# Designing an antibody Fv against a Runella DUF2493 protein

Target, a DUF2493 domain-containing protein from Runella: MRTAIIGTRTANTKHYTQLCKMCDVLATLGGITEVISGGASGADALAERYAKENGLKITVIPADWKTHGKAAGPMRNTEIIEACDQVVALWDGKSTGTADTIRKAKQAGKQVYILRYDETPKVGEQMTLF

Starting Fv: VH: QVQLQQSDAELVKPGASVKISCKASGYTYTFYVFHWVKQKPEQGLEWIGYILLYFGLTKYNEKFKGKATLTADKSSSTAYMQLNSLTSEDSAVYFCKMDPLGYWGQGTTLTVSS VL: DIVMTQSQKFMSTSLGNRVSVTCKASQNVNNALAWFQQKPGQSPKTLIYSATKRASGVPDRFTGSGSGTDFTLTINNVQSEDLAEYFCQQYYSGSQTFGGGTKLEIK

A model of the two together, with the target as the first chain:
Amino acid sequence: MRTAIIGTRTANTKHYTQLCKMCDVLATLGGITEVISGGASGADALAERYAKENGLKITVIPADWKTHGKAAGPMRNTEIIEACDQVVALWDGKSTGTADTIRKAKQAGKQVYILRYDETPKVGEQMTLF
Amino acid sequence: QVQLQQSDAELVKPGASVKISCKASGYTYTFYVFHWVKQKPEQGLEWIGYILLYFGLTKYNEKFKGKATLTADKSSSTAYMQLNSLTSEDSAVYFCKMDPLGYWGQGTTLTVSS
Amino acid sequence: DIVMTQSQKFMSTSLGNRVSVTCKASQNVNNALAWFQQKPGQSPKTLIYSATKRASGVPDRFTGSGSGTDFTLTINNVQSEDLAEYFCQQYYSGSQTFGGGTKLEIK
Repeated sequence: MRTAIIGTRTANTKHYTQLCKMCDVLATLGGITEVISGGASGADALAERYAKENGLKITVIPADWKTHGKAAGPMRNTEIIEACDQVVALWDGKSTGTADTIRKAKQAGKQVYILRYDETPKVGEQMTLF
Repeated sequence: QVQLQQSDAELVKPGASVKISCKASGYTYTFYVFHWVKQKPEQGLEWIGYILLYFGLTKYNEKFKGKATLTADKSSSTAYMQLNSLTSEDSAVYFCKMDPLGYWGQGTTLTVSS
Repeated sequence: DIVMTQSQKFMSTSLGNRVSVTCKASQNVNNALAWFQQKPGQSPKTLIYSATKRASGVPDRFTGSGSGTDFTLTINNVQSEDLAEYFCQQYYSGSQTFGGGTKLEIK
């Protein structure tokens, strides 16, 4: 499946371990043929790292701020959702850009897996998902 | 280290329902997927479906839609499979398997007899 | 559905020999293929995943090879405890399917 990995610009290497665990599960449920990233920092950088380390095709869809100004982000998010079959989101619960992409994915009938990281995990458990 | 303990064998009459459990113990991650597999003598292995424990998301083999219902309890790391409207064709050993680690439960024998 | 075919239903060998169990997919499954061992009266045990990677605790004498549509499980230096049925499984598609199995007998 073509898998968009999106999320907050504050996502970092601590969150990469949970991203990999989720993607490893998805690999057993129909596979990951391609990773789609928005080209920004944070979660997008982690998406590109995952693709590189696992030898997966990567498609980067950056926002065109010069051409579209404030609309560039929302337009890019629409393009990401059109290019994927499913979404994995690394989300701090606050990012509006990530919330916009999640909303668009759900409206398009695409499966969304939300890895929240604004919550403190219990000992021996993974990050809370929403 | 991870162990999958399934519920005991069942002997039931045609038309009944049964609920089989599969409890994971040891070092457990909530991203695991539980698969259910049917094995009849001489007929090999059939995939029934999966449940992705943390999300409660299910997928079924089309053959088993309406026959099987998959549920889970995240707090106890337990997956369940309910089989409805039982016939003799449902007599088999049923396995749970937990991926990505590839552990299998011990199996639960179901005998449907009048 | 992707059909998994194990053309050899039965194989017989002697201790110390090398045997190969084959599996063919009806469509390309890349490396999304697993091998299982099921000893008489036991549940299946995962031997190989991703076509070539041994699961934890599986002896080196078990090797997986192939990709795409043609896959092989090779057992070197066959031991008496290798008496079992061997199944392949694809997980490329969300509807997972198994091969029909190959029973290995040891003389």

The site combines a helix (Q18 to T28), the loop after it (L29 to T33) and a strand region (Q111 to L115). Binder residues carry HC for heavy chain or LC for light chain, numbered sequentially along each; residues without a prefix belong to the target. Initially, HC CDR-H1 lies against the helix, CDR-H2 reaches the strand, and LC CDR-L3 meets T28.

All structures and binding effects here are computed estimates that experiments would need to confirm. Each design is compared with the baseline, the best design so far.

## The helix face and its neighbors

Is HC F31Y/HC L52F/LC A32V expected to enhance or reduce affinity?

Prediction: Enhance it, making this the baseline. HC Y31 keeps the phenylalanine's contacts with K21, M22 and L115 and adds a hydrogen bond to Q18. HC F52 reaches beyond Y113 to M22, V25 and L29, while LC V32 newly meets G30 and G31. Fuller packing plausibly outweighs a lost hydrogen bond between LC Q96 and the T28 backbone, though no swap is tested alone.

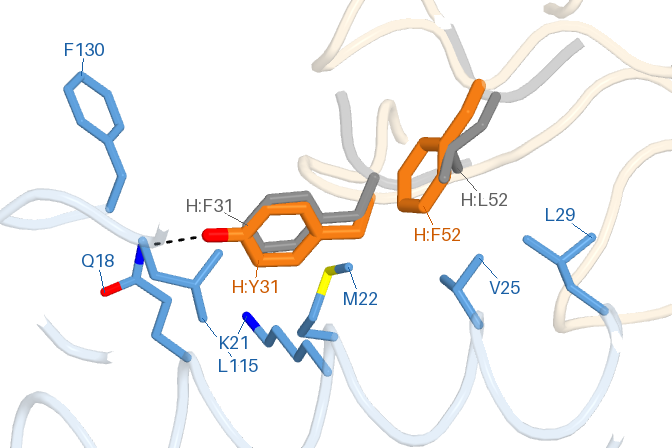
HC F31Y/HC L52F near Q18, M22, V25 and L29, with old side chains gray, new ones orange and target residues blue. Throughout, dashed lines are the polar contacts of just the one model drawn; the text counts only contacts that most of the models share.

For binding, is HC Y31A/HC F55Y/HC P100L an upgrade or a downgrade?

Prediction: A large downgrade. Alanine at HC 31 gives up all the tyrosine's contacts. HC Y55 keeps Y113 but trades M22 for L129, HC L100 trades D24 for K21, and the binder shifts. Uncovering hydrophobic M22 is a likely cost.

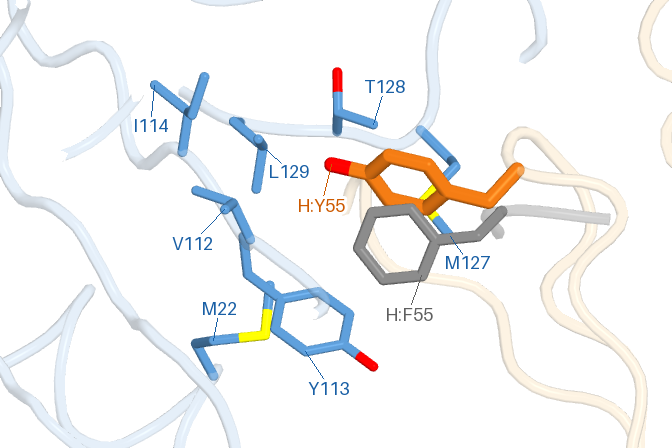
HC F55Y near M22, Y113 and L129.

Does binding rise after HC Y29D/HC T58I/HC D99E?

Prediction: Yes, it rises, and this becomes the baseline. HC Y29 has no stable contact in the preceding baseline, whereas aspartate forms a salt bridge with positively charged K21. HC I58 stays off the target, and HC E99 meets T28 as before. The charge pair is the likeliest contributor.

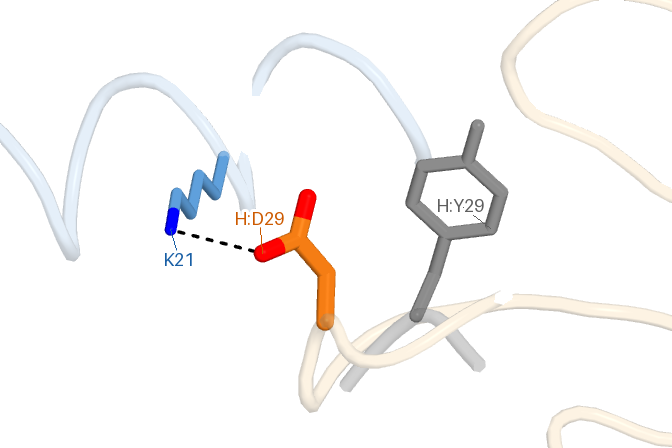
HC Y29D beside K21.

## The hydrophobic patch between helix and strand

If HC Y50F/HC F52L/HC E99R were adopted, would it be worth keeping?

Prediction: No, binding declines sharply. No reliable bound arrangement emerges, so explanations are tentative. The swaps remove a hydroxyl beside L29, shrink the ring spanning M22, V25, L29 and Y113, and reverse the charge beside T28.

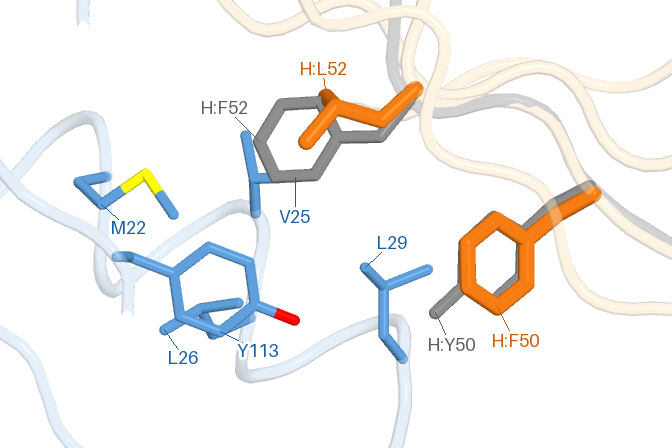
HC F52L/HC Y50F laid onto the baseline's pose, near M22, V25, L29 and Y113.

Does HC F55W/LC V32Y/LC Q96H weaken binding?

Prediction: Yes, greatly, and the binder's placement is uncertain. In the baseline, HC F55 rests on M22, Y113 and M127, LC V32 sits against G30 and G31, and LC Q96 grazes T28 and L29. Bulkier rings may crowd these spots.

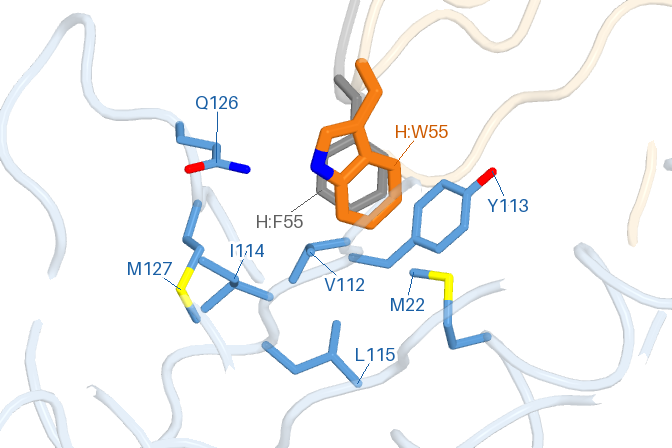
HC F55W near M22, Y113 and M127.

Will HC Y31F/HC Y54Q/HC F55W let the binder engage the target more strongly?

Prediction: No, less strongly. HC F31 still packs broadly, but without a hydroxyl it loses the Q18 hydrogen bond. HC Q54 only brushes M127, where tyrosine packed. HC W55 keeps M22 and gains L115 but leaves Y113 and M127, suggesting that a larger ring sits differently here.

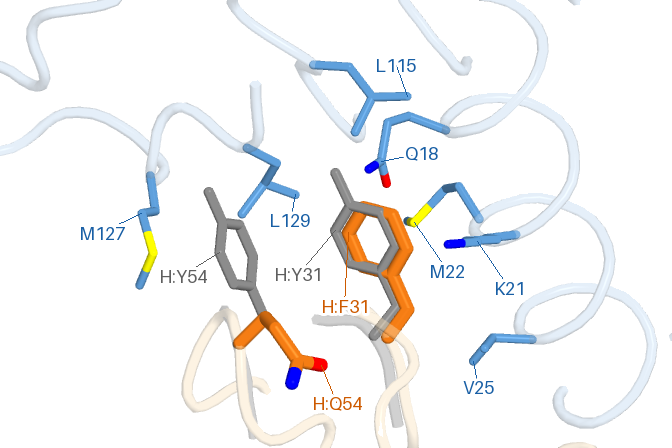
HC Y31F/HC Y54Q near Q18, M22, L115 and M127.

## Around T28, L29 and the adjoining loop

Is HC P100G/LC Y92W/LC Q96N expected to enhance or reduce affinity?

Prediction: Reduce it. Glycine at HC 100 loses proline's packing on V25, and the shorter LC N96 falls away from the target. LC W92 settles on M1 and T33, and in the shifted pose HC E99 hydrogen-bonds to T28. Those gains apparently cannot offset looser CDR-H1 packing on Q18, K21 and L29.

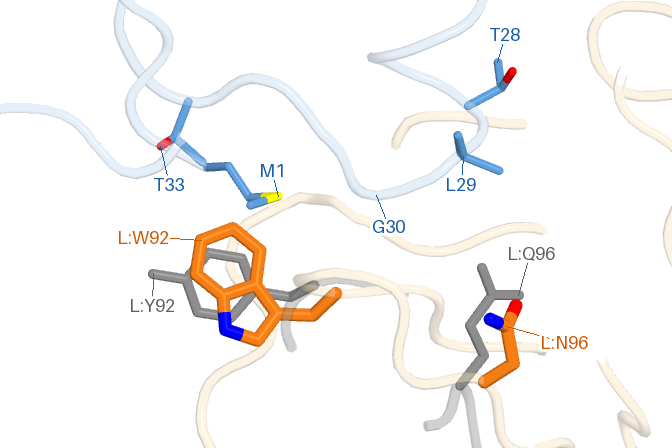
LC Y92W/LC Q96N near M1, T28, L29 and T33.

Is HC Y32R/HC F52H/HC E99Y an upgrade or a downgrade for binding?

Prediction: A steep downgrade, with no dependable pose to inspect. Histidine puts a polar ring where HC F52 met a largely hydrophobic patch. Arginine brings charge to a position grazing V25, and tyrosine adds bulk beside T28. Any of these could be responsible.

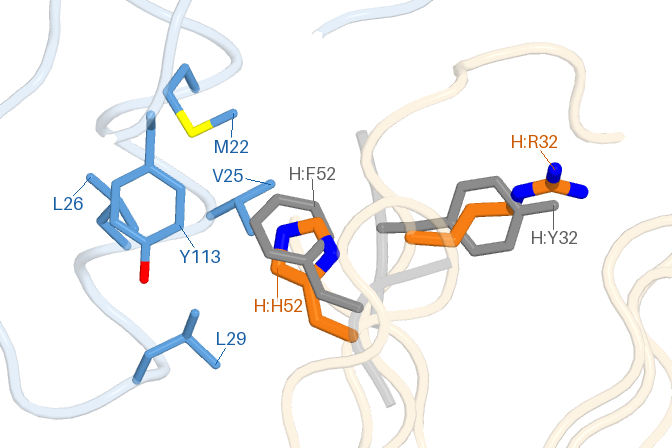
HC F52H/HC Y32R near M22, V25, L29 and Y113.

Does binding rise after HC H35Y/HC F52S/HC E99Q?

Prediction: No, it falls a long way. HC Y35 and HC Q99 meet the target much as their predecessors do, but small, polar HC S52 loses the whole hydrophobic patch, making it the main suspect. The binder shifts, bringing HC F55 onto V25 and breaking the backbone hydrogen bond between LC Y91 and G30.

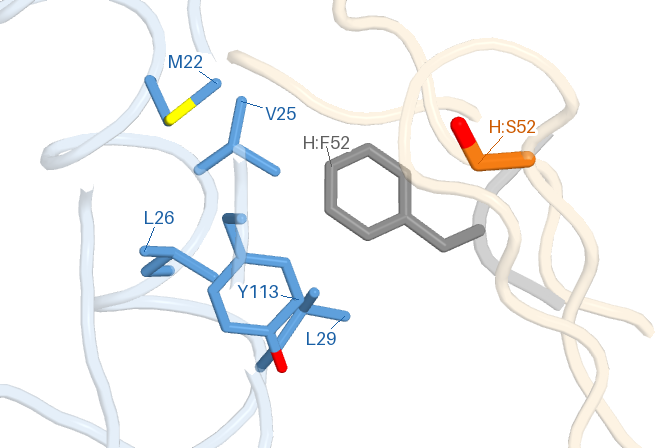
HC F52S near M22, V25, L29 and Y113.

Would HC Y32G/HC F55L/LC Y91W be worth keeping for binding?

Prediction: No, binding declines severely. LC W91 spreads across A27 to G30, exchanging the G30 backbone hydrogen bond for one to A27. Meanwhile HC G32 loses a light touch on V25, HC L55 retains only Y113, and HC F52 leaves Y113. Broader contact at the loop seems a poor trade for thinner packing between helix and strand.

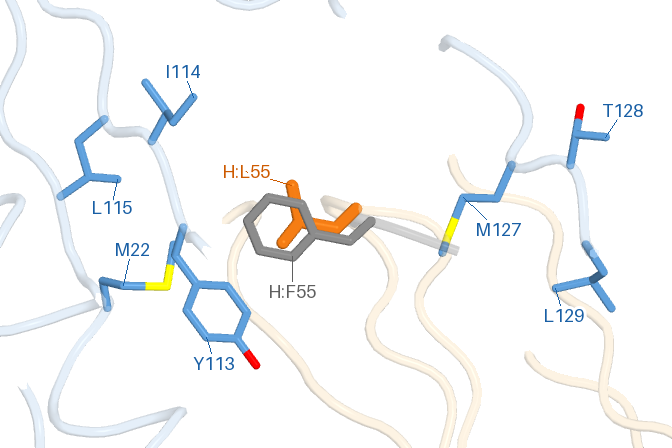
HC F55L near M22, Y113 and M127.

## CDR-H2 and the strand

Does HC D29G/HC F52I/HC Y54P weaken binding?

Prediction: Yes, it does. Glycine removes the K21 salt bridge, HC I52 reaches only L29, and HC P54 loses M127. HC P100 also leaves V25. Isoleucine is hydrophobic, but apparently lacks the ring's reach.

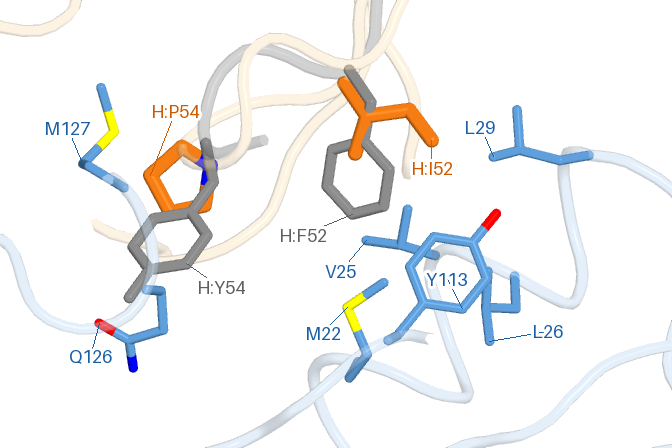
HC F52I/HC Y54P near M22, L29, Y113 and M127.

Will HC Y50K/HC Y54W/HC L57I make the binder engage more strongly?

Prediction: No, less strongly. HC K50 scarcely meets L29, where tyrosine packed, and a charged side chain is probably a poor partner for leucine. HC W54 moves from M127 to P121, while HC I57 keeps Y113 but loses Q111.

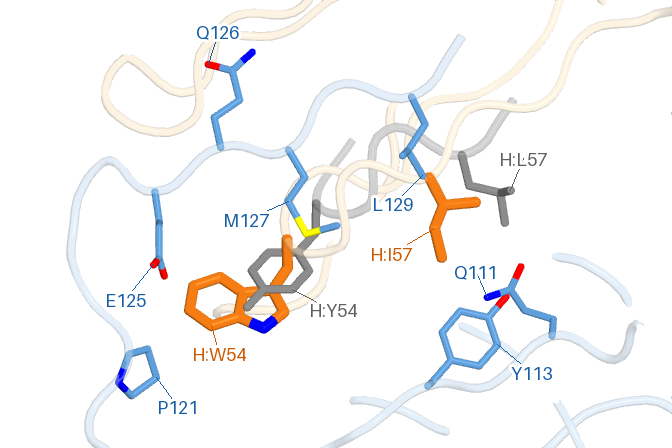
HC L57I/HC Y54W near Q111, Y113, P121 and M127.

Is HC D29S/HC F34M/HC L57I expected to enhance or reduce affinity?

Prediction: Reduce it. Uncharged serine only skims K21 and cannot form the salt bridge, a plausible cause. HC 34 has no stable target contact with either side chain. HC I57 again holds only Y113, and LC N30 slips off T33.

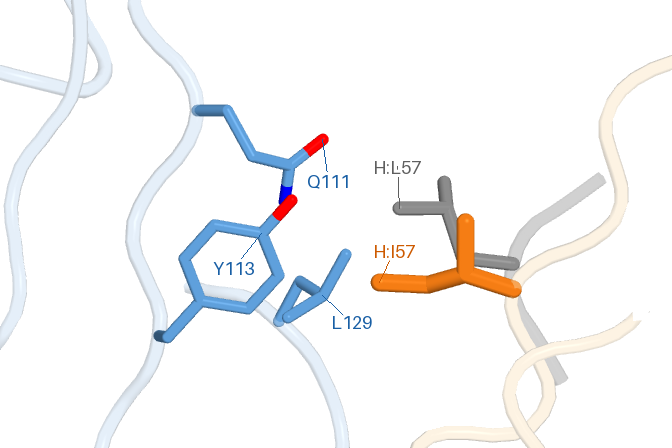
HC L57I near Q111 and Y113.

For binding, is HC L53P/HC L57I/LC Q96M an upgrade or a downgrade?

Prediction: An upgrade, and the new baseline. Hydrophobic LC M96 packs against L29, which glutamine only grazed, although HC F52 loses that residue. HC P53 makes no target contact, so any effect is probably indirect. HC I57 behaves as in the two preceding designs, which suggests that its companion swaps decide the outcome.

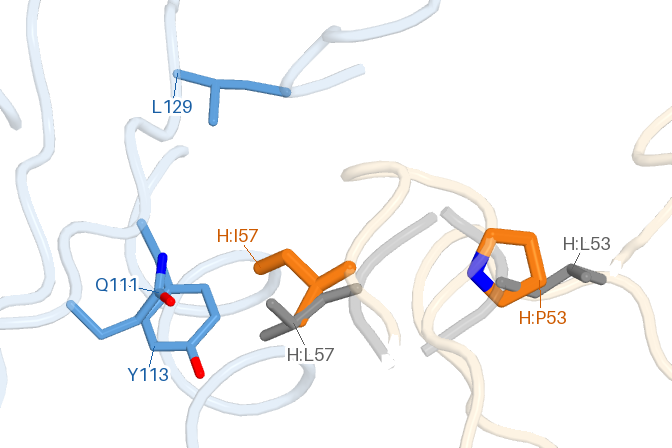
HC L57I/HC L53P near Q111 and Y113.

## CDR-H1 and the light-chain loops

Does binding rise after HC Y31P/LC Y91G/LC Y92W?

Prediction: No, it falls. HC P31 loses the Q18 hydrogen bond and only brushes M22 and V25. LC G91 keeps the G30 hydrogen bond, which needs only backbone atoms, but stops packing on T28, as does HC E99. The binder shifts, and new contacts, including LC W92 on T33, apparently do not compensate.

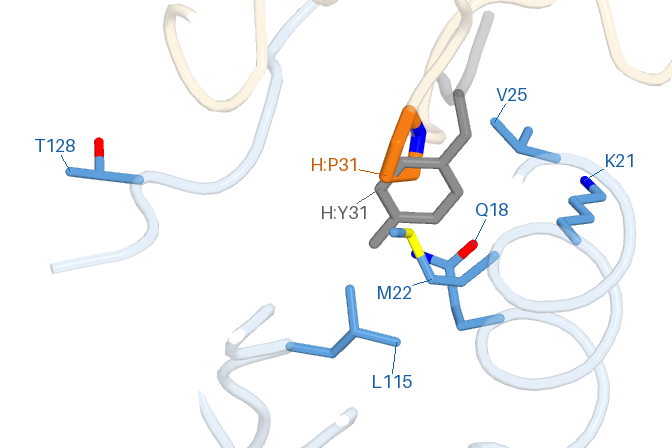
HC Y31P near Q18, M22 and V25.

Would HC Y31Q/HC F55M/LC Y91M be worth adopting for binding?

Prediction: No, binding declines. HC Q31 keeps K21 and M22 but loses Q18 and L115. HC M55 loses M22, and LC M91 loses T28 while preserving the backbone bond to G30. These flexible side chains seem to cover the surface less well than the rings they replace.

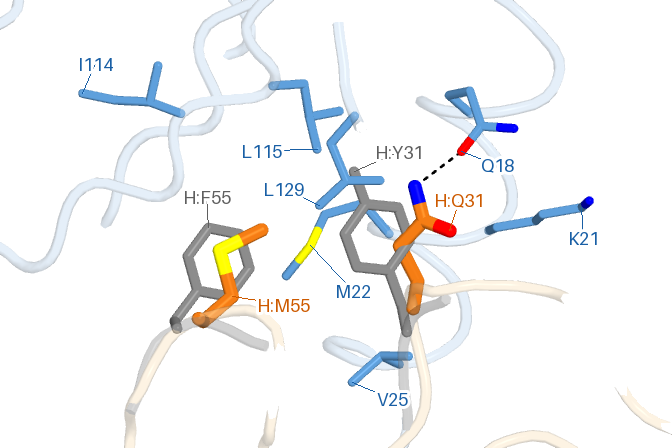
HC Y31Q/HC F55M near Q18, K21, M22 and L115.

Does HC Y31P/HC V33P/LC V32P weaken binding?

Prediction: Yes, by a wide margin. HC P33 still meets V25 and L29, and LC P32 still meets G30 and G31, but HC P31 leaves the helix and only grazes T128 as the binder shifts. Losing the tyrosine probably matters, and the prolines may also distort the loops.

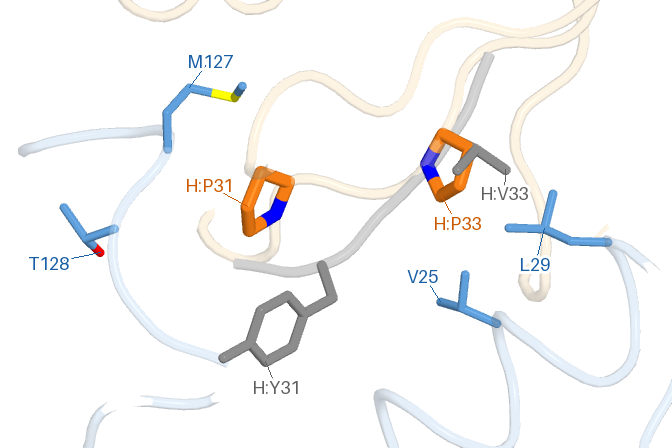
HC Y31P/HC V33P near V25, L29 and T128, with the baseline binder laid onto the new pose.

## What the target wants

The best design carries HC Y29D/F31Y/L52F/L53P/L57I/T58I/D99E and LC A32V/Q96M. It is predicted to bind far better than the starting Fv, with a confidently modelled interface.

Final sequence: VH: QVQLQQSDAELVKPGASVKISCKASGYTDTYYVFHWVKQKPEQGLEWIGYIFPYFGIIKYNEKFKGKATLTADKSSSTAYMQLNSLTSEDSAVYFCKMEPLGYWGQGTTLTVSS VL: DIVMTQSQKFMSTSLGNRVSVTCKASQNVNNVLAWFQQKPGQSPKTLIYSATKRASGVPDRFTGSGSGTDFTLTINNVQSEDLAEYFCQQYYSGSMTFGGGTKLEIK

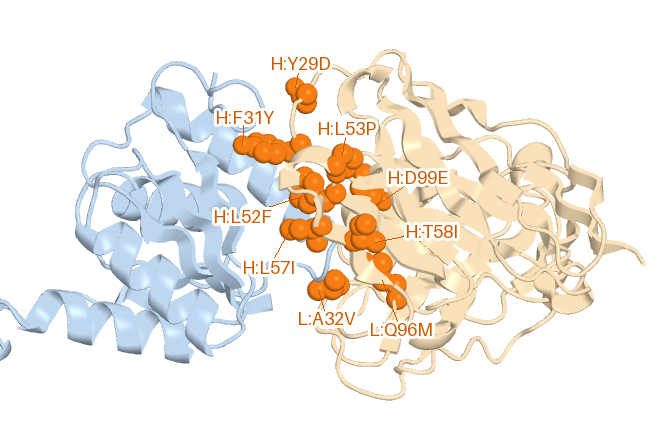
The whole final complex, with the target pale blue, the binder pale orange and side chains that differ from the start as orange spheres.

The predictions favor an aromatic core: tyrosine at HC 31 to bond with Q18 and cover K21, M22 and L115, and phenylalanines at HC 52 and HC 55 to bridge M22 and Y113. At the edge, they favor aspartate at HC 29 opposite K21.

Around V25 and L29, they favor hydrophobic packing from HC V33, HC Y50, HC P100 and LC M96. HC E99 and LC Y91 cover T28, with LC Y91 also bonding to the G30 backbone, while compact LC V32 fits against G30 and G31.

They disfavor small or polar replacements for the core rings, a larger side chain at HC 55, loss of the acid facing K21, and positive charge near T28 and L29. Because every design changes several positions together, each preference remains an inference.